The target is an XRE family transcriptional regulator.

Target sequence (residues cited without a prefix): MISNLIKNDIERNPRMKRTYQDQDEALEFAMAVVKLRDELGWSQRKLADALGKPQSTIARIENGDSKPNLDTMEAIARVTNKQLKIAYI

Starting antibody Fv (heavy chain H: and light chain L:, each numbered sequentially): VH: EVQLVQSGAEVKKPGSSVKVSCKASGGSFTDYSVSWVRQAPGQGLEWMGGIFRVLGKTNYAQKFQGRVTITADESTSTAYMELSSLRSEDTAVYYCARRDLTDNGFTIISWGQGTLVTVSS VL: NFMLTQPHSVSESPGKTVTISCTRSSGKISDFYVYWYQQRPGSAPTTVIYRDTERASGVPDRFSGSIDSSSNSASLTISGLKTEDEADYYCQSTDDSGSSLVFGGGTKLTVL

Co-folded model of the target and the binder:
């Protein structure tokens, strides 16, 4: 049912396709950030401090409320000693 | 719930090695971490090292660096801890502890039953 | 590198409340999750508290975890003490890199 609502929104307003794609990307990154931070045993505040960001920024990313920009994605990779891999599929 | 079953007790001579296994049943097999923790008789818990699958690392406590090797076989869901150059002070119960991914991130949900390793001449 | 310091032992009567402290020697206690484990004599440890305050499945509501930034410590509080609560309790946290786990020295709880 929700999937059909999304399809119908896109048919009526093609600009909504971009909005739904942004939400899906935000959820993927949210899961990745939660996994990394939790395995590190860090609080959200600790991650935020390591990035030089407000804790609320980390909370919004982890809730899927916003997609981080590329600079933030790279900073998360750096502070967690990971590589950011980007590919067109 | 994940259940962890460890290999049986062992008696070893000084200078030898021991390899303890920890087989998981149930739970996530993709995003987990496993630690090895030992407890000498009458003593507290001591972290030896672990595999951190999301971080992509295997780390060892400095005290055991060079003597401990921790590995996993994903096809059998089994982790291993090998401790070399055994001494009498290595007599302890060795535990595996595994954290698995849940909706709330990683939580420690399972400890193995423990494996007694006795090192005596 | 850091230490987690716990009292060696605590005791209290059935029905009363006990608090076991866990003090971190360097780094902020609030930056790194604290976990609590219970170990009954002759048994493997079991998890009581995840991530500072979250009770593990099957753990009674009378167990609670808390953080005190001013003393740089975590606490496990057990209210309504029962004789089956008699056990060793360990706190655990992680280092600044997230790559090493550190256990407290353990606290023997006696229920008199």
């Amino acid at each position: 049912m929700i999937s059909n609502l999304i399809k119908n929104d896109i048919e009526r307003n093609p600009r909504m396709k971009r909005t739904y794609q942004d939400q899906d990307e935000a959820l993927e990154f949210a899961m990745a950030v939660v996994k990394l931070r939790d395995e590190l045993g860090w609080s959200q505040r600790k991650l935020a401090d390591a990035l030089g960001k407000p804790q609320s920024t980390i909370a919004r990313i982890e809730n899927g409320d916003s997609k981080p920009n590329l600079d933030t994605m790279e900073a998360i990779a750096r502070v967690t000693n990971k590589q950011l891999k980007i590919a067109y599929i | 719930e994940v259940q962890l079953v460890q290999s049986g007790a062992e008696v070893k001579k000084p200078g030898s090695s021991v390899k303890v296994s920890c087989k998981a049943s149930g739970g996530s097999f993709t995003d987990y971490s496993v630690s090895w923790v030992r407890q000498a008789p009458g003593q507290g818990l001591e972290w030896m090292g672990g595999i951190f699958r999301v971080l992509g690392k295997t780390n060892y406590a400095q005290k055991f660096q060079g003597r401990v090797t921790i590995t996993a076989d994903e096809s059998t869901s089994t982790a291993y801890m090998e401790l070399s150059s055994l001494r009498s002070e290595d007599t302890a119960v060795y535990y595996c502890a595994r954290r698995d991914l849940t909706d709330n991130g990683f939580t420690i949900i399972s400890w193995g039953q423990g494996t007694l390793v006795t090192v005596s001449s | 590198n850091f230490m987690l310091t716990q009292p060696h032992s605590v005791s209290e009567s059935p029905g009363k409340t006990v608090t076991i402290s866990c003090t971190r020697s360097s780094g902020k206690i609030s930056d790194f999750y604290v976990y609590w484990y219970q170990q009954r004599p002759g048994s493997a440890p079991t998890t009581v508290i995840y991530r500072d305050t979250e009770r593990a499945s099957g753990v009674p509501d009378r167990f609670s975890g808390s953080i005190d930034s001013s003393s740089n410590s975590a606490s496990l509080t057990i209210s309504g003490l029962k004789t089956e609560d008699e056990a060793d309790y360990y706190c655990q946290s992680t280092d600044d890199s997230g790559s090493s786990l550190v256990f407290g020295g353990g606290t023997k709880l006696t229920v008199l």

All structures and binding effects described here come from computed predictions, and none was measured.

The first design applied H:Leu55Thr + L:Phe32Ser to the starting Fv. H:Leu55, in CDR-H2, had rested against Glu39 and Leu40, with backbone hydrogen bonds to Glu39 and Lys82, while L:Phe32, in CDR-L1, lay against Trp42 and Lys46. The pair was predicted to destabilize the complex greatly, so the starting Fv remained the current lead. No reliable pose emerged, but the small polar side chains probably gave up useful hydrophobic surface.

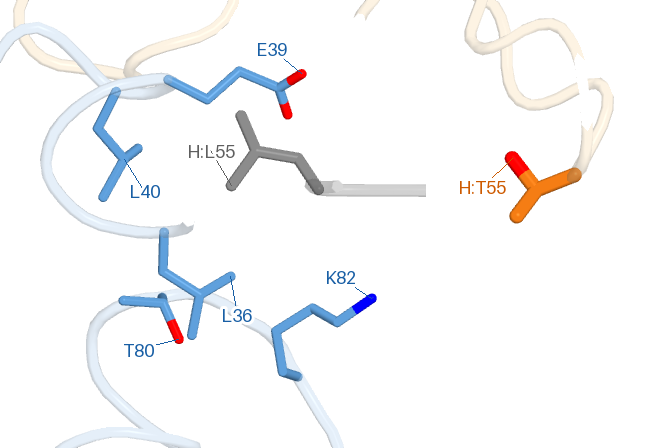
H:Leu55Thr is overlaid on the earlier pose near Glu39, Leu40 and Lys82, with the old side chain gray, the new one orange and target residues blue. Throughout, dashed lines are the polar contacts of just the one model drawn; the text counts only contacts that most of the models share.

H:Ser33Gly + H:Leu55Tyr + H:Phe106Glu changed residues that all touched Glu39. H:Phe106, in CDR-H3, also contacted Lys35 and Asp38. This design ranked far lower and was dropped. Its binding mode was uncertain, although a glutamate beside the acidic Asp38 and Glu39 was one plausible liability.

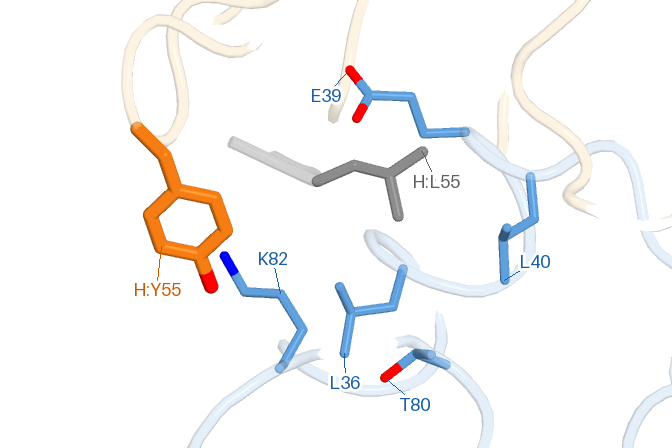
H:Leu55Tyr is overlaid on the earlier pose beside Leu36, Glu39 and Leu40.

Next came H:Asp100Glu + L:Tyr33Asn. H:Asp100, in CDR-H3, had no persistent target contact. L:Tyr33, in CDR-L1, hydrogen-bonded to Arg37, paired backbones with Gly41 and lay along the Gly41–Ser43 loop. The change was computed to be favorable, and this design became the current lead. L:Asn33 kept the Gly41 contacts and hydrogen-bonded to the Trp42 backbone, suggesting that a short amide suits this loop. H:Glu100 made no steady contact, but neighboring H:Leu101 now reached Met31, so either substitution could have contributed.

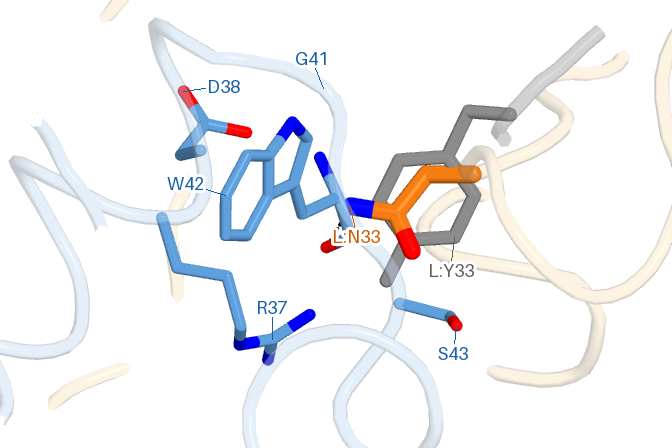
L:Tyr33Asn is shown with Arg37, Gly41, Trp42 and Ser43.

In H:Val54Asn + L:Gly98Asp, the CDR-H2 valine had contacted Lys35, Leu36 and Glu39, its backbone bonding to Glu39 and Lys82. The CDR-L3 glycine only grazed Glu39 and Leu40. The design ranked about level with the current lead and was not adopted. H:Asn54 lost Leu36 and Lys82 but added a hydrogen bond to Glu39, while L:Asp98 found no steady partner. New polar contacts, including one from the H:Leu55 backbone to Lys82, may have offset the lost packing.

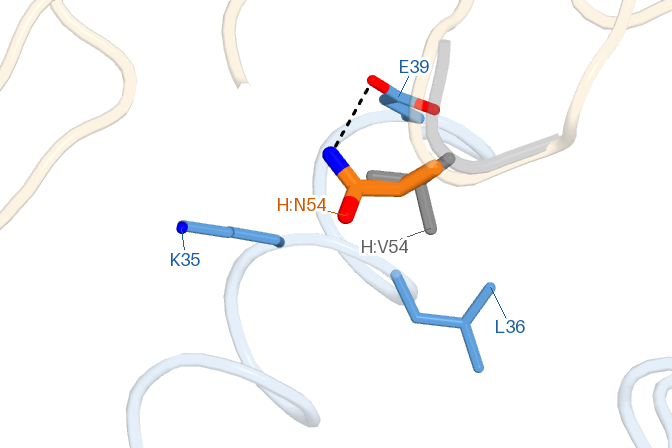
H:Val54Asn is shown beside Lys35, Leu36 and Glu39.

H:Leu101Ile + L:Thr94Val altered a CDR-H3 leucine touching Met31 and Lys35 and a CDR-L3 threonine touching Gly41. The computed effect was neutral, and the current lead stood. H:Ile101 additionally reached Val34 and Asp38, and L:Val94 still met Gly41, but H:Thr107 lost Asp38. Packing seemed to have been redistributed without net benefit.

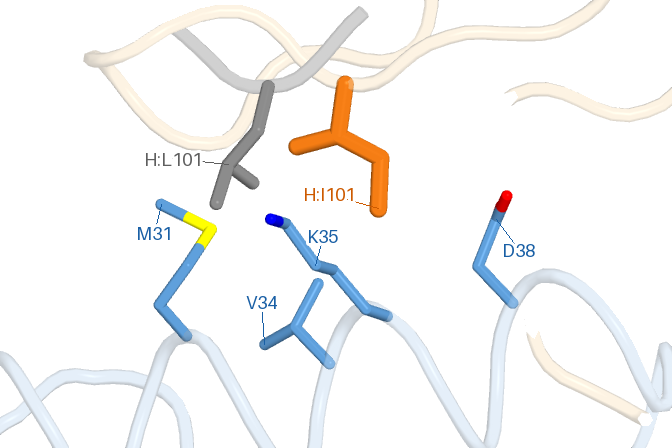
H:Leu101Ile is shown with Met31, Val34, Lys35 and Asp38.

H:Leu55Lys + H:Asp103Trp replaced the leucine lying on Glu39 and Leu40 and a CDR-H3 aspartate with no regular partner. It was computed to be strongly unfavorable and was discarded. Without a dependable pose, the cost of a charge near Leu40 could not be separated from that of a bulky tryptophan.

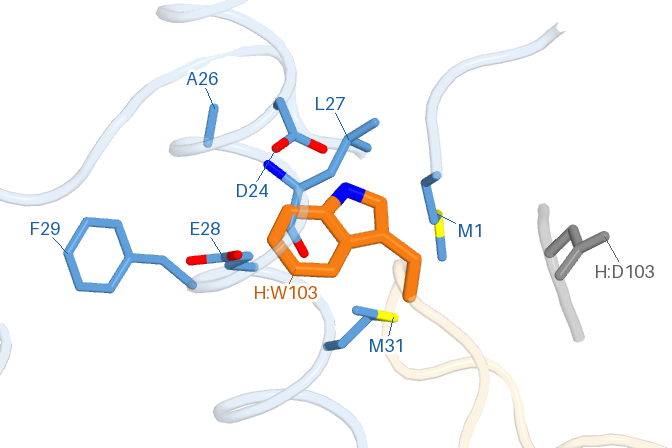
H:Asp103Trp is overlaid on the earlier pose near Leu27, Glu28 and Met31.

The next design was H:Val54Pro + L:Asp31Leu + L:Tyr35Phe. The H:Val54 backbone had bonded to Glu39 and Lys82. In CDR-L1, L:Asp31 made backbone hydrogen bonds with Ser43 and touched Lys46, and L:Tyr35 hydrogen-bonded to Asp38. A large destabilization was predicted, and the substitutions were not kept. The Fv could not be placed with confidence. Proline lacks a backbone NH and phenylalanine lacks a hydroxyl, so lost hydrogen bonds were a possible cause.

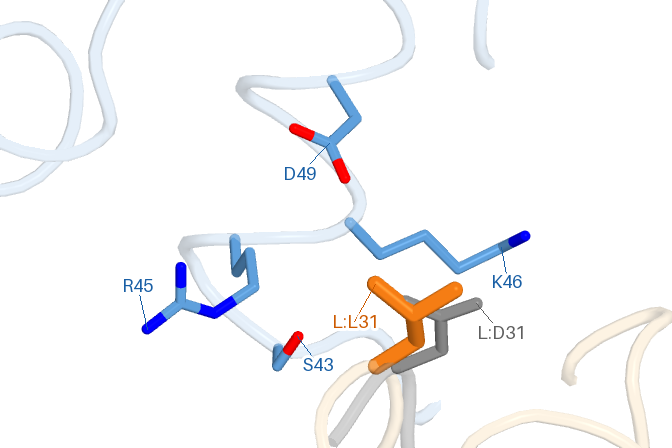
L:Asp31Leu is shown with Ser43, Arg45, Lys46 and Asp49.

H:Arg53Leu + L:Phe32Ser changed a CDR-H2 residue whose backbone bonded to Glu39, along with the ring lying against Trp42 and Lys46. It ranked far below the current lead and was set aside. No trustworthy pose was obtained. Both designs containing L:Ser32 had now fared badly, which cast suspicion on the loss of that ring.

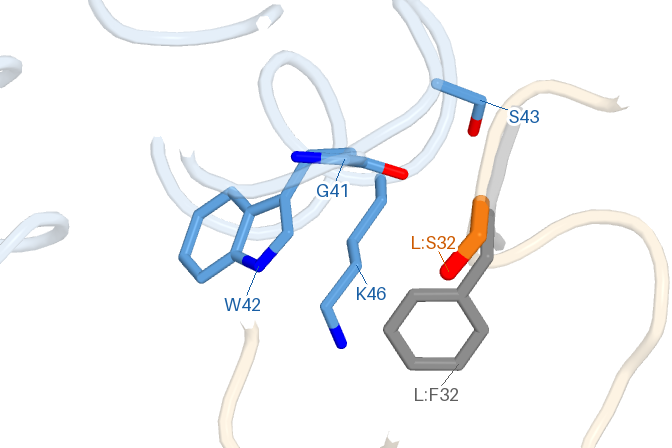
L:Phe32Ser is overlaid on the earlier pose beside Trp42 and Lys46.

In H:Thr107Ile + L:Phe32Asn, the CDR-H3 threonine had touched Asp38, and the phenylalanine had covered Trp42 and Lys46. The pair was computed to be unfavorable and was dropped. H:Ile107 preserved its contact, whereas L:Asn32 only brushed Leu40, Gly41 and Trp42. A new salt bridge from L:Asp31 to Lys46 apparently did not make up for the missing aromatic packing.

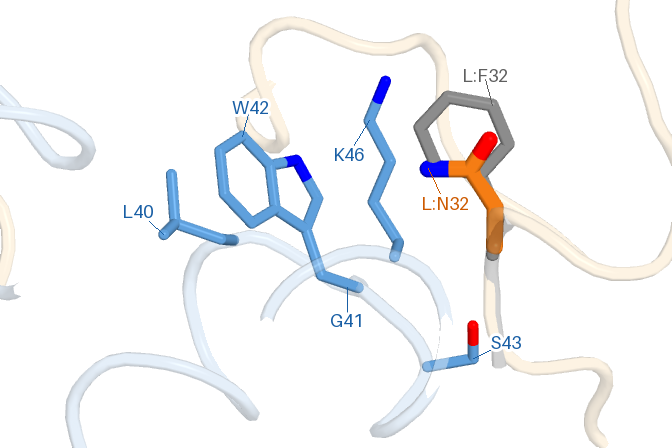
L:Phe32Asn is shown with Leu40, Gly41, Trp42 and Lys46.

H:Asp103Arg + L:Phe32Glu reversed a charge that had no steady target contact and put an acid in place of the ring on Trp42 and Lys46. It was predicted to destabilize the complex substantially, leaving the current lead in place. H:Arg103 stayed unengaged, and L:Glu32 formed a salt bridge with Lys46 but lost Trp42. An ion pair, which carries a desolvation cost, was probably a poor exchange for the ring.

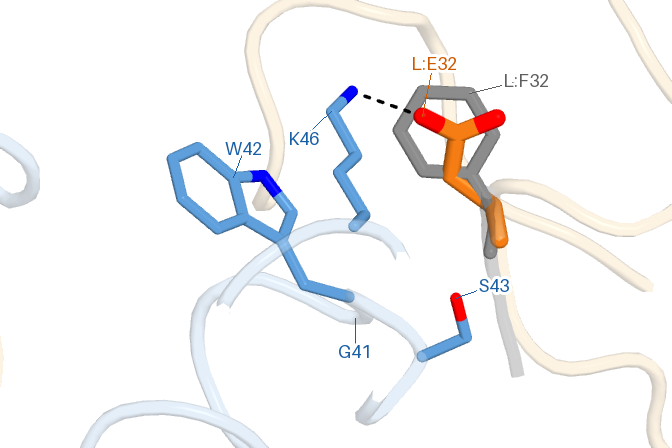
L:Phe32Glu is shown beside Trp42 and Lys46.

H:Arg99Ser + L:Asn33Tyr replaced a CDR-H3 arginine salt-bridged to Asp38 and the asparagine bonded to the Gly41 and Trp42 backbones. The design ranked much lower and was not retained. L:Tyr33 regained its hydrogen bond to Arg37 but lacked the one to Trp42. H:Ser99 scarcely reached Asp38, and H:Phe52 lost Glu39. Removing the charge partner of Asp38 likely explained part of the decline.

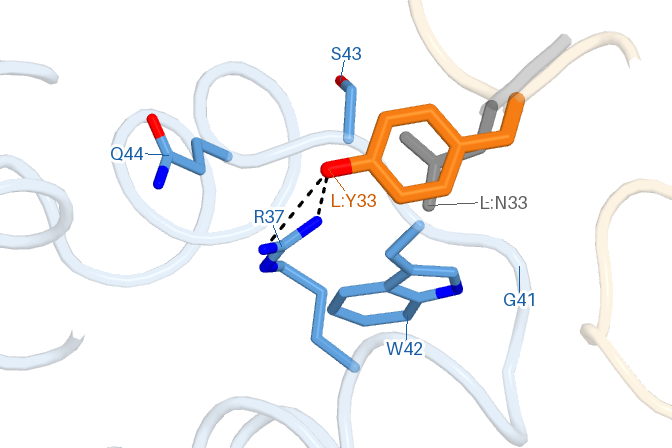
L:Asn33Tyr is shown with Arg37, Gly41, Trp42 and Ser43.

H:Phe52Leu + H:Thr107Val altered the CDR-H2 ring against Glu39 and the threonine against Asp38. Predicted stability was essentially unchanged, so the current lead was kept. H:Leu52 still packed against Glu39, while H:Val107 only skimmed Asp38. Neither the ring nor the threonine hydroxyl appeared essential.

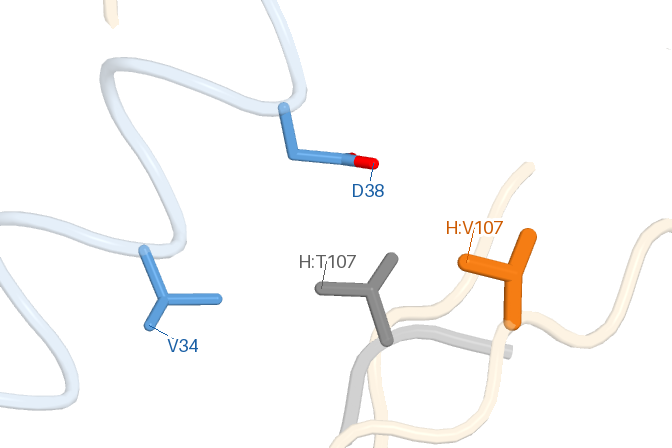
H:Thr107Val is shown with Val34 and Asp38.

H:Tyr32Asn + L:Asn33Tyr changed a CDR-H1 tyrosine resting on Lys35 and the asparagine holding Gly41 and Trp42. The result was computed to be unfavorable and was not carried forward. H:Asn32 lost Lys35, and L:Tyr33 again traded the Trp42 hydrogen bond for one to Arg37. H:Leu101 also lost Met31, and L:Asp31 sat near the like-charged Asp49. This was consistent with a preference for L:Asn33, though the heavy-chain substitution may have shared the cost.

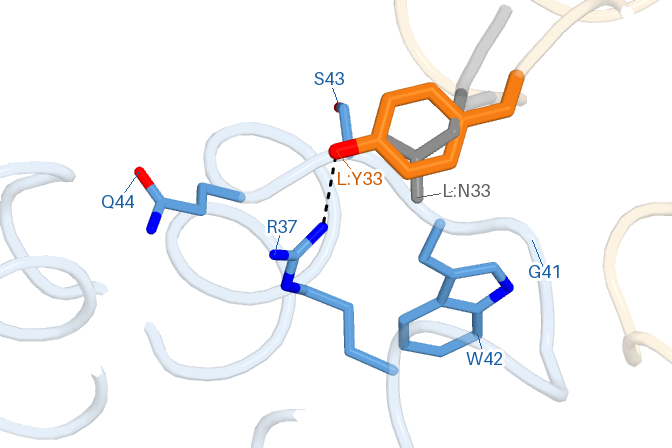
L:Asn33Tyr is shown beside Arg37 and the stretch from Gly41 to Gln44.

In H:Leu101Tyr + H:Gly105Leu + L:Lys28Ser, the CDR-H3 leucine had touched Met31 and Lys35, the nearby glycine had grazed Val34, and the CDR-L1 lysine had no steady contact. The design was predicted to stabilize the complex and became the current lead. H:Tyr101 lay across Met31, Val34, Lys35 and Asp38 and hydrogen-bonded to Asp38, which H:Thr107 no longer packed against. H:Leu105 reached Leu27, Ala30 and Met31, while L:Ser28 remained unengaged. Fuller coverage of this largely nonpolar helix face was the likely benefit, although no substitution was tested alone.

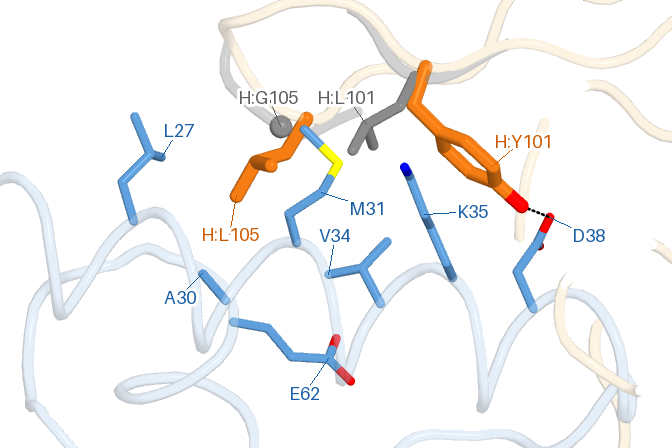
H:Leu101Tyr + H:Gly105Leu is shown with Leu27, Ala30, Met31, Val34, Lys35 and Asp38.

H:Phe52Pro + L:Ser99Asp replaced the ring on Glu39 and a CDR-L3 serine that lightly touched Glu39 and Leu40. It ranked lower and was dropped. H:Pro52 hardly reached Glu39, and L:Asp99 made no lasting contact. Proline may have sacrificed packing that leucine had preserved, and an added acid near Glu39 may also have hurt.

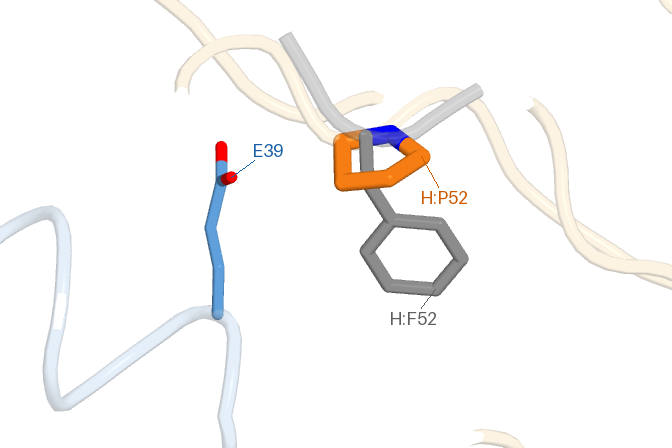
H:Phe52Pro is shown beside Glu39.

H:Phe52Tyr + L:Phe32Asn + L:Asn33Asp changed, respectively, the ring on Glu39, the ring on Trp42 and Lys46, and the residue bonded to Gly41 and Trp42. It was computed to be highly unfavorable, and the current lead stood. H:Tyr52 kept its packing, but L:Asn32 made only glancing contacts. L:Asp33 lost the Trp42 bond and gained a salt bridge to Arg37 while sitting close to Asp38. Lost packing and charge repulsion probably outweighed the new polar contacts.

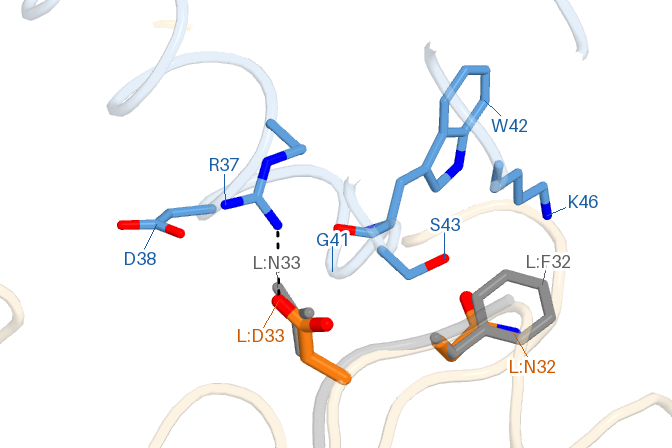
L:Phe32Asn + L:Asn33Asp is shown with Arg37, Asp38, Trp42 and Lys46.

In H:Thr102Val + L:Asn33Leu, the CDR-H3 threonine had just reached Met31, and the asparagine had bonded to the Gly41 and Trp42 backbones. The pair was predicted to destabilize the complex and was not kept. L:Leu33 retained the Gly41 backbone bond and packed against the loop, but its side chain could not hydrogen-bond to Trp42. H:Val102 had no steady contact, H:Tyr101 lost Met31 and Val34, and H:Leu105 lost Met31. Either the missing amide or a shifted CDR-H3 could have been responsible.

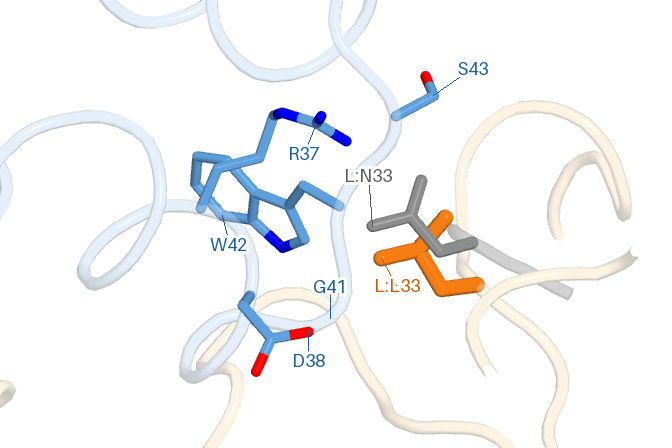
L:Asn33Leu is shown with Arg37, Gly41 and Trp42.

The best design overall carried H:Asp100Glu + H:Leu101Tyr + H:Gly105Leu + L:Lys28Ser + L:Tyr33Asn. It ranked far higher than the starting Fv, and its interface was predicted with moderate confidence.

Final sequence: VH: EVQLVQSGAEVKKPGSSVKVSCKASGGSFTDYSVSWVRQAPGQGLEWMGGIFRVLGKTNYAQKFQGRVTITADESTSTAYMELSSLRSEDTAVYYCARREYTDNLFTIISWGQGTLVTVSS VL: NFMLTQPHSVSESPGKTVTISCTRSSGSISDFNVYWYQQRPGSAPTTVIYRDTERASGVPDRFSGSIDSSSNSASLTISGLKTEDEADYYCQSTDDSGSSLVFGGGTKLTVL

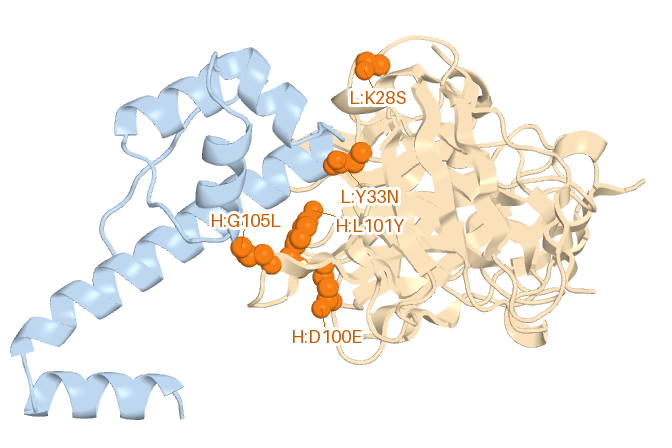
The final complex is shown with the target pale blue, the binder pale orange and the side chains that differ from the start as orange spheres.

The predictions favored a binder that covered the helix from Leu27 to Leu40 and held the Gly41–Ser43 loop beyond it. Because substitutions always came in combination, the preferences at single positions remain inferences. On the nonpolar helix face, the favored pairing was an aromatic hydrogen-bond donor, H:Tyr101, with an aliphatic H:Leu105. Asp38 was met by the positive charges of H:Arg99 and L:Arg51 and by hydrogen bonds from H:Tyr101 and L:Tyr35. Glu39 was held by H:Ser33 and the backbone from H:Arg53 to H:Leu55, with hydrophobic packing from H:Leu55 and from phenylalanine or leucine at H:52. At the loop, the predictions favored the L:Phe32 ring against Trp42 and Lys46, the short neutral amide of L:Asn33, and backbone pairing between L:Asp31 and Ser43.

The predictions argued against polar or charged replacements for L:Phe32, against tyrosine, aspartate or leucine at L:33, and against giving up H:Leu55 or H:Arg99. Designs with proline in CDR-H2 or an acid in place of H:Phe106 also ranked lower, and new salt bridges never made up for a design's losses when the L:Phe32 ring was gone.